Side-chain changes in a minibinder for an outer membrane beta-barrel

The surface this binder covers is a patch of strands and loops on an outer membrane protein beta-barrel domain-containing protein from Gammaproteobacteria. Hydrophobic side chains lie there among acidic and small polar ones.

Target sequence: MKRTILASIFGALSLNTFAASPSYDFVKAGYVQADIEDAGDFEPSGFQIQGFKSLNENVYLTGRYGQLGEDVSGVDIDLDYASAGVGYRYGLTQNTDFFGEVTYEYVNIDVELDSISGEDDNGYGITAGIRSMLSEQFELRGAIRYIDIEDDETAFEIGADYFFTPQFSFGATYVIANDVDLLGVSARYTF

The starting design is a helical minibinder of 63 residues: SLKKYFVRLYKKALKEHEEEKKKLHHHHYREEYMELQQAKRVLLFLLRNFYGDDADAVIAAAN

Predicted starting complex, target first:
């Protein structure tokens, strides 16, 4: 089993000798659902937008905003999160980058009642990962995120995008954290 | 983690619920009192799910 998985990984990495390097100029928007471990039936869902903008050959800006919600027995519960920061890409090969990011991180949890203010908090995040164009139409990425908002957390992210044109793609992302898994699907415009 | 923010929301709901209780003698804020009661119930339900066997201790510390 482990040998089969490793062979599949090596096979995928070797398919892509002519693909261009990944882009850091894009916007994406999509749907996200959270699955909170031990939360029973609480699985809030909503939207997320994300943007990247290159500043030069290696440095880029990144931003993200998501809003998830669920009605639990007549009470609407909302979760908002945002991050913004800078990243650095380094070419490992012509089609594969290492990247690192440092971000400001914000979270808010609210019940939709006028008399109760939400709980918000902020902190910072550090991300390291790999982004690879396995073909001209297929981007794969994996990352580890360390987020320190009151408590520290480590999350693993895996995502893939399929490009119908050089500009337009559809993708999926899966994030594994301590108590929460996130699954998202998105449409992306690369400019 | 995420669980801690729900504990804080429960504390806020508890506080606001007690404050609205004081108004029931002199005002027509019955709807707000009932909404806060429901919010408190839902947050308690979520805390019981989040913490499982530890929930009684967490709720007691928040009360």
């Amino acid at each position: 089993m482990k040998r089969t998985i490793l062979a599949s990984i090596f096979g995928a990495l070797s398919l892509n000798t002519f693909a261009a390097s990944p882009s850091y100029d894009f916007v994406k928007a999509g749907y996200v659902q959270a699955d909170i471990e031990d939360a029973g039936d609480f699985e809030p869902s909503g939207f997320q937008i994300q943007g990247f903008k290159s500043l030069n050959e290696n440095v880029y800006l990144t931003g993200r905003y998501g809003q998830l919600g669920e009605d639990v027995s007549g009470v609407d519960i909302d979760l908002d999160y945002a991050s913004a920061g800078v990243g650095y890409r380094y070419g490992l090969t012509q089609n594969t980058d290492f990247f690192g990011e440092v971000t400001y991180e914000y979270v808010n949890i609210d019940v939709e009642l006028d008399s109760i203010s939400g709980e918000d908090d902020n902190g910072y995040g550090i991300t390291a990962g790999i982004r690879s164009m396995l073909s001209e139409q297929f981007e794969l990425r994996g990352a580890i995120r360390y987020i320190d908002i009151e408590d520290d957390e480590t999350a693993f992210e895996i995502g893939a995008d399929y490009f119908f044109t050089p500009q337009f793609s559809f993708g999926a992302t899966y994030v594994i954290a301590n108590d929460v898994d996130l699954l998202g699907v998105s449409a992306r415009y690369t400019f | 983690s995420l669980k801690k923010y729900f504990v804080r929301l429960y504390k806020k709901a508890l506080k606001e619920h007690e404050e609205e209780k004081k108004k029931l003698h002199h005002h027509h804020y019955r709807e707000e009192y009932m909404e806060l009661q429901q919010a408190k119930r839902v947050l308690l339900f979520l805390l019981r799910n989040f913490y499982g066997d530890d929930a009684d201790a967490v709720i007691a510390a928040a009360n």

All structures and binding outcomes here are computed predictions, with no measurements behind them. The starting design has no reliably predicted position on the target. Each variant is made from the baseline, meaning the best design so far, and is compared with it. Changes always refer to binder residues.

Is L2W harmful or helpful to the complex with the target?

Prediction: Helpful, and the variant becomes the baseline. With tryptophan in place of leucine near the start of the first helix, the binder takes up a defined position. W2 itself only grazes target V180. A larger hydrophobic side chain may help seat this end of the helix, but so faint a contact does not fully explain the gain.

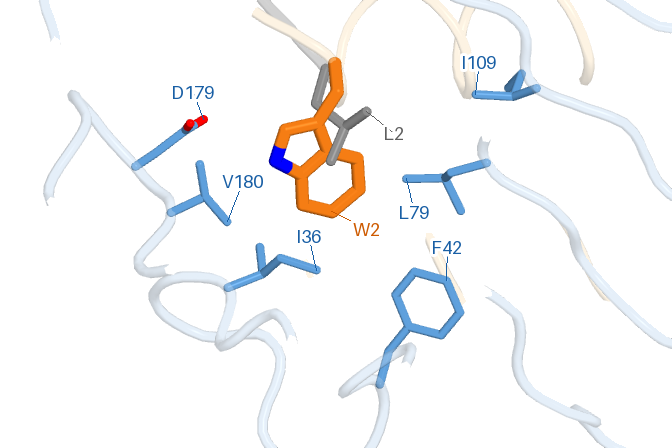
L2W, with the old side chain in gray, the new one in orange, and target I36, F42, L79, I109, D179 and V180 in blue. The close-ups each come from a single predicted structure, whose polar contacts are dashed; some don't hold up in repeat predictions, and the text doesn't count them.

Is the A13V version a better binder than the baseline?

Prediction: Yes, it is the better binder, and V13 is carried forward. In the first helix, A13 hardly reaches I116 in a target loop, whereas valine rests against it. The branched side chain probably fills a hydrophobic gap. Elsewhere, binder K3 gains a salt bridge to target D38, binder E16 meets target I116, and binder Q38 hydrogen-bonds to the backbone of target S73. In exchange, binder F6 leaves target L79, and binder L9 leaves target I116 and G118.

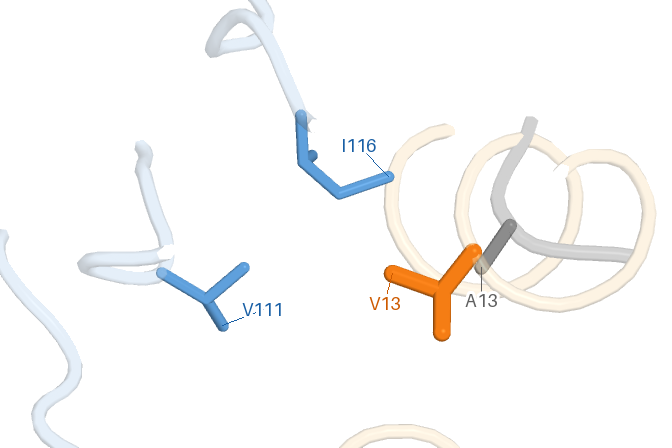
A13V beside target V111 and I116.

How does V42N look for binding?

Prediction: Very poor; binding deteriorates sharply, so V42 stays. This valine in the second helix nestles against target V72 and V75. With asparagine, the binder can no longer be placed reliably. The likely cause is that a polar amide gives up its hydrogen bonds to water and finds no replacement among valine side chains.

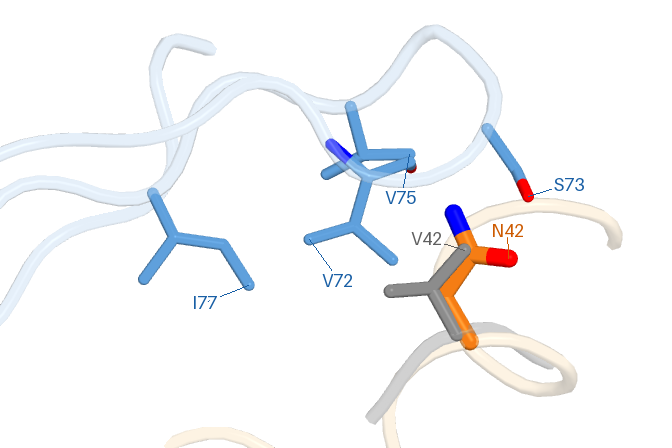
V42N laid onto the earlier design's pose, with target V72, S73, V75 and I77.

If we introduce E35W/F50V, should we expect the binder to improve?

Prediction: No, expect a decline, and neither change is kept. In the baseline's second helix, E35 lies against target L113, while F50 covers target I36, D38 and A39. The variant has no dependable bound structure. Tryptophan may crowd its site, or valine may be too short to replace the ring, but the effects cannot be separated here.

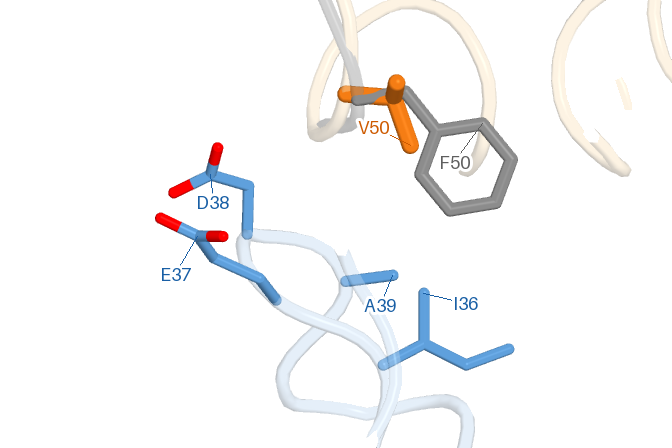
The F50V change, with target I36, E37, D38 and A39.

Up, down, or flat: binding after F6Y?

Prediction: Down, so the baseline keeps F6. From the first helix, phenylalanine sits among target F42, I77 and I109. Tyrosine holds on to the isoleucines but loses target F42, which suggests that its hydroxyl fits badly in this hydrophobic cluster. Nearby contacts shift too. Binder W2 trades target L79 and V107 for I36, and binder K3 loses its salt bridge to target D38, although the backbone of binder S1 gains a hydrogen bond to target D151.

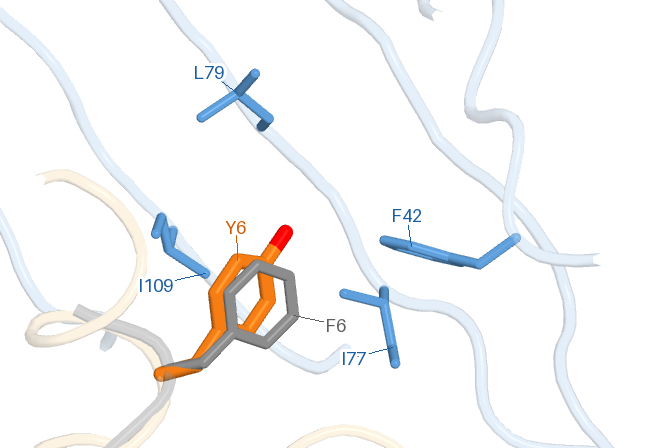
F6Y among target F42, I77, L79 and I109.

Does R41D make this a better binder?

Prediction: No, it is about the same, and the change is not kept. Neither arginine nor aspartate makes lasting contact with the target from this spot on the second helix, which is probably why even a charge reversal matters so little.

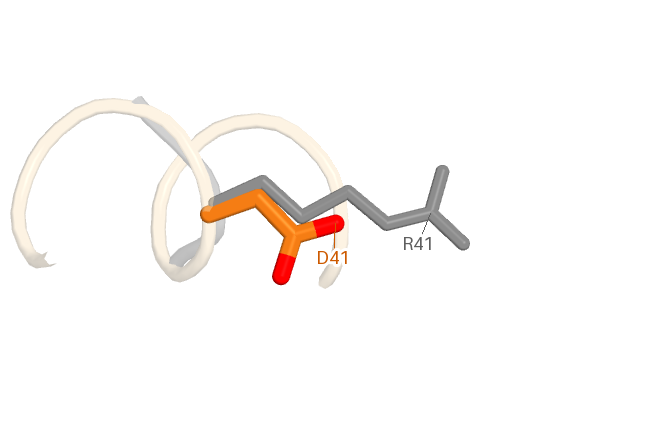
R41D, with no target residue near enough to be drawn.

Does Y5R harm or help the complex?

Prediction: Neither; it is roughly neutral, and the baseline is unchanged. In the first helix, Y5 leans on target V107 and D121 and hydrogen-bonds to that aspartate. Arginine keeps only the contact with target V107, forming no salt bridge despite its charge. Binder W2 picks up target N108, and binder K12 shifts its packing from target I116 to E119. The gains and losses appear to cancel.

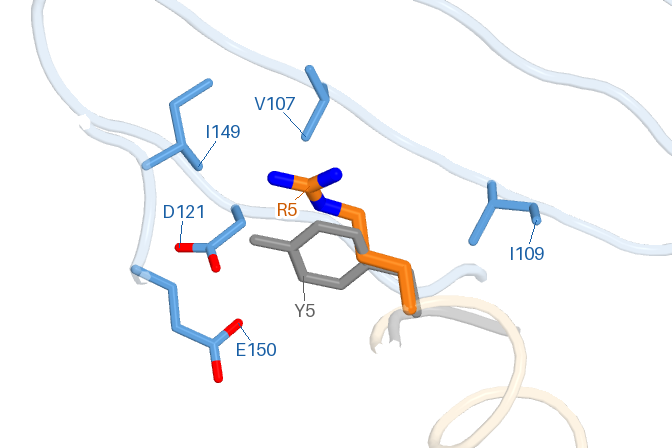
Y5R with target V107, I109, D121, I149 and E150.

Would the Q38L version bind better than the baseline?

Prediction: No, it is a poorer binder, so Q38 stays. Both side chains reach target V75 from the second helix, but leucine cannot make glutamine's hydrogen bond to the backbone of target S73. That loss plausibly contributes, though the first helix is affected as well. The salt bridge from binder K3 to target D38 disappears, as do the hydrogen bond from binder Y5 to target D121 and the contact of binder L9 with target D110. New contacts, from binder W2 to target Y81 and I109 and from binder K3 to target I36, seem not to compensate.

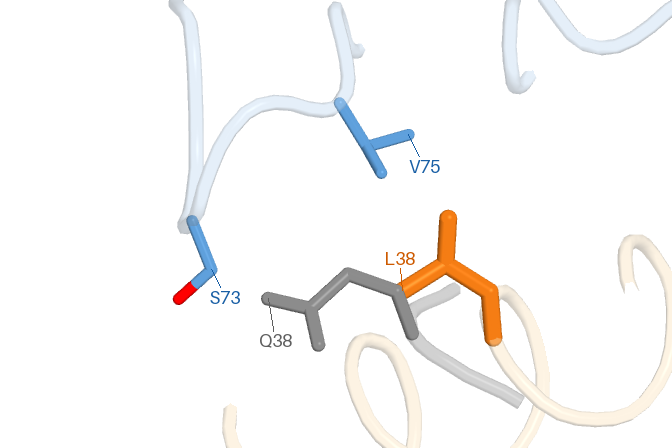
Q38L next to target S73 and V75.

What is the outlook for binding with A39F?

Prediction: Poor; binding deteriorates, and the change is dropped. Binder A39, in the second helix, sits directly against target V75. With phenylalanine there, no trustworthy arrangement of the complex emerges. A space that suits a methyl group probably cannot hold a ring.

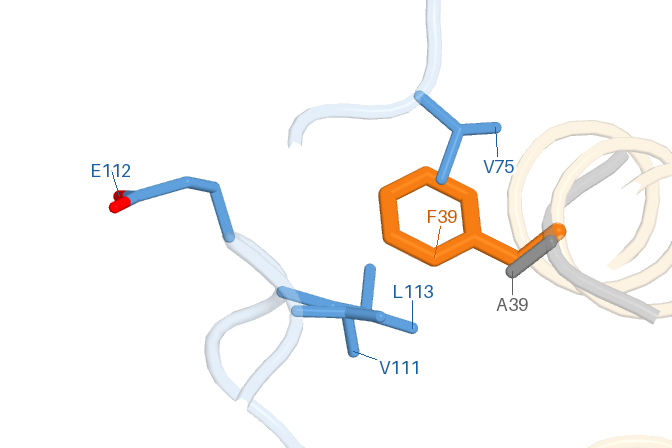
A39F with target V75, V111, E112 and L113.

Should we expect an improvement from W2I?

Prediction: Yes, improvement is expected, and I2 joins the baseline. The tryptophan it replaces in the first helix contacts target L79 and V107. Isoleucine gives up target V107, keeps L79 and adds I36 and V180. Leucine, tryptophan and isoleucine are all hydrophobic, and leucine is the same size as isoleucine, so shape seems to matter more here than bulk.

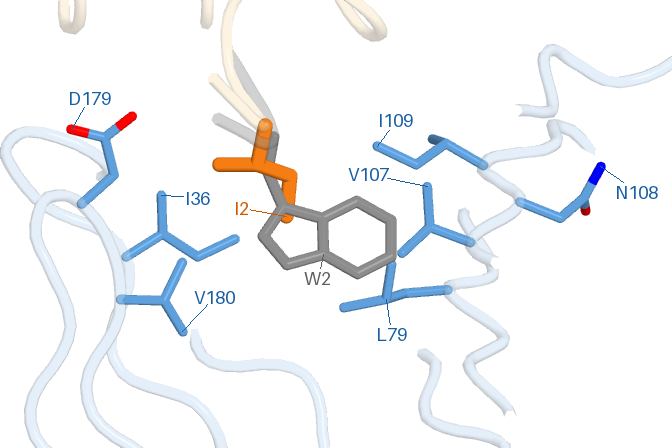
W2I with target I36, L79, V107, N108, I109, D179 and V180.

Is binding up, down, or flat after F50H?

Prediction: Far down, so F50 stays. Late in the second helix, phenylalanine lies across target I36, D38 and A39, whereas histidine leaves the binder without a credible placement. Histidine is aromatic, but smaller and more polar. The site appears to need a large nonpolar face, which would also fit the decline with E35W/F50V.

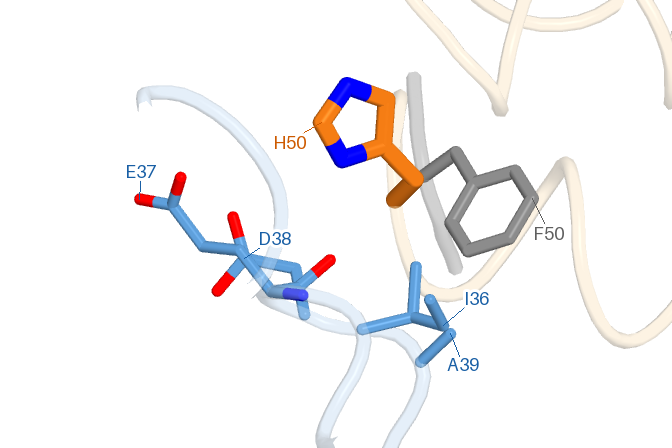
F50H beside target I36, E37, D38 and A39.

Does K12F make the binder any better?

Prediction: No, it makes a far worse one, and K12 is retained. This first-helix lysine touches target I116, hydrogen-bonds to the backbone of target S117 and G118 and to the serine's side chain, and forms a salt bridge with target E119. Phenylalanine can supply none of those polar bonds, which probably explains why the variant has no well-defined binding position.

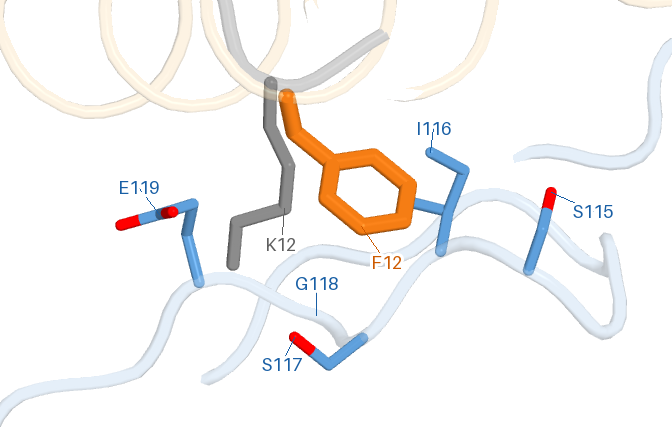
K12F laid onto the earlier design's pose, with target S115, I116, S117, G118 and E119.

On the present baseline, is Y5R harmful or helpful?

Prediction: Helpful, and R5 is carried forward. Tyrosine offers contact with target V107 and D121 and a hydrogen bond to the latter. Arginine now stretches along target V107, I109 and D121, forms salt bridges with target D121 and E150, and hydrogen-bonds to the backbone of target I149. Its nonpolar stem and charged tip seem well matched to this border between hydrophobic and acidic surface. Binder R8 also gains a salt bridge to target E119 and binder L46 reaches target A39, while binder K12 loses touch with target I116.

The same change is neutral when the binder carries W2, and the two backgrounds differ only at that position. Isoleucine may let the first helix settle where arginine can reach the acidic groups.

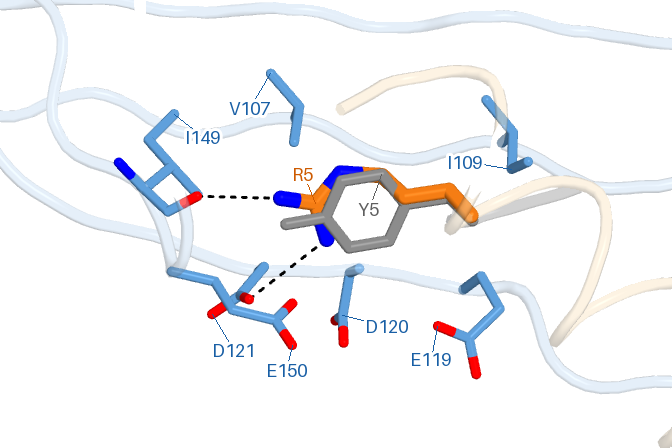
Y5R with target V107, I109, E119, D120, D121, I149 and E150.

Is the F45D version a better binder than the baseline?

Prediction: No, they are on par, and the baseline stands. Neither residue engages the target consistently from this position in the second helix. In contrast to binder F50, this ring appears dispensable for binding.

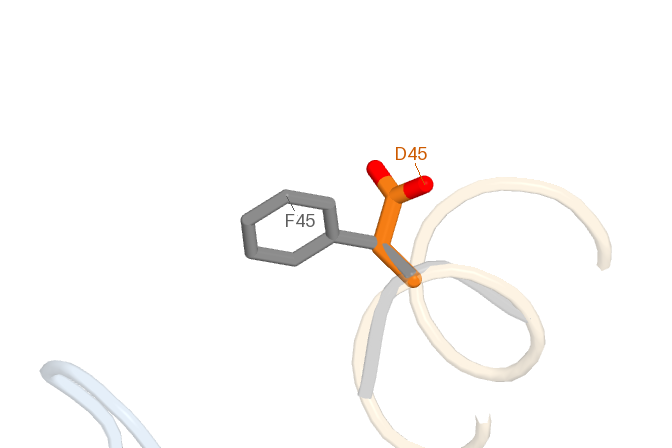
F45D, with no target residue close enough to be shown.

How does binding look with R8V?

Prediction: Very poor; it deteriorates greatly, so R8 stays. From the first helix, arginine forms salt bridges with target E119 and E150. Valine still touches target E119 but has no charge to pair with it, which is the likeliest reason for the fall. Binder R5 gains a salt bridge to that glutamate while losing its packing against target V107 and D121, and binder K12 loses its hydrogen bond to the backbone of target S117.

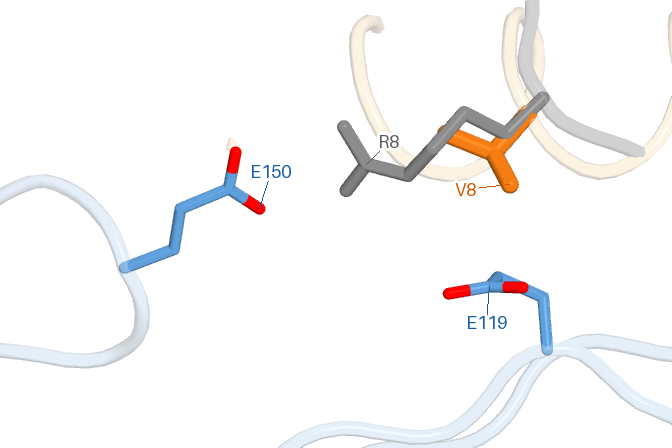
R8V with target E119 and E150.

If we introduce E20V/F45D, should we expect better binding?

Prediction: Yes, improvement is expected, and both changes are kept. Position 20 in the first helix and position 45 in the second have no persistent contact with the target before or after, so the contacts do not explain the gain. F45D alone is neutral on this baseline, which points to E20V, acting either by itself or together with F45D.

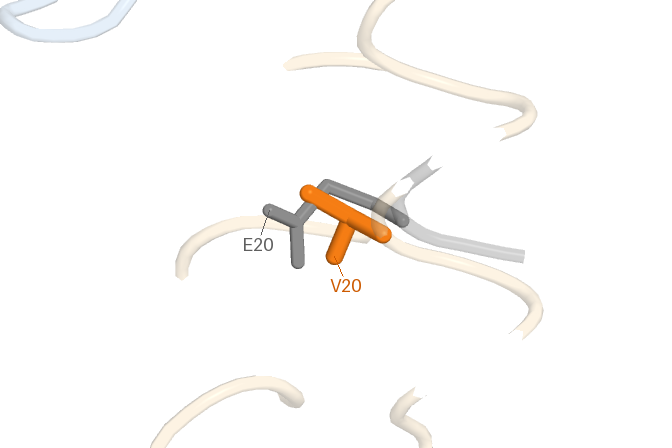
The E20V change, with no target residue near enough to be drawn.

The best design overall carries L2I/Y5R/A13V/E20V/F45D relative to the start. It is predicted to bind far better than the starting design, and its interface is modelled with confidence.

Final sequence: SIKKRFVRLYKKVLKEHEEVKKKLHHHHYREEYMELQQAKRVLLDLLRNFYGDDADAVIAAAN

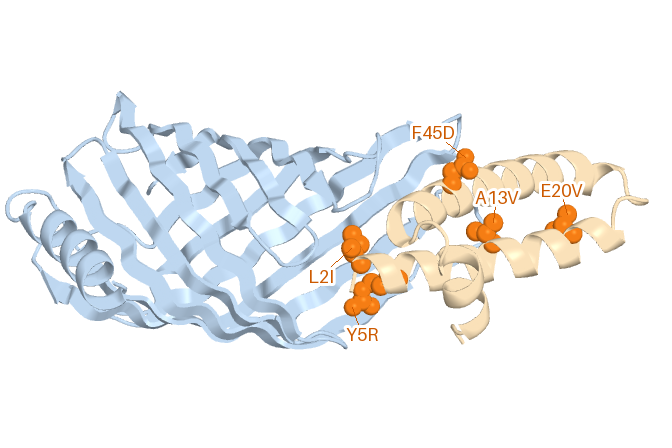
The whole final complex, with the target in pale blue, the binder in pale orange, and side chains that differ from the start as orange spheres.

What does this target want from a binder?

Along the binder's first helix, the predictions favor well-fitted hydrophobic side chains next to long, positively charged ones. The hydrophobic set is I2 against target I36 and V180, F6 among target F42, I77 and I109, and V13 against target I116. The charged set is R5, R8 and K12, which between them pair with target E119, D121 and E150. The benefit of R5 appears alongside I2 but not W2, so a neutral change can be worth revisiting once its surroundings differ.

Along the second helix, the predictions favor Q38 for its hydrogen bond to the target backbone, a small A39 and a nonpolar V42 against target V75, and the large ring of F50 over target I36, D38 and A39. Binder positions 41 and 45 tolerate aspartate. The predictions argue against adding polarity at binder positions 6, 42 and 50, adding bulk at 39, or replacing the polar side chains at 8, 12 and 38 with hydrophobic ones.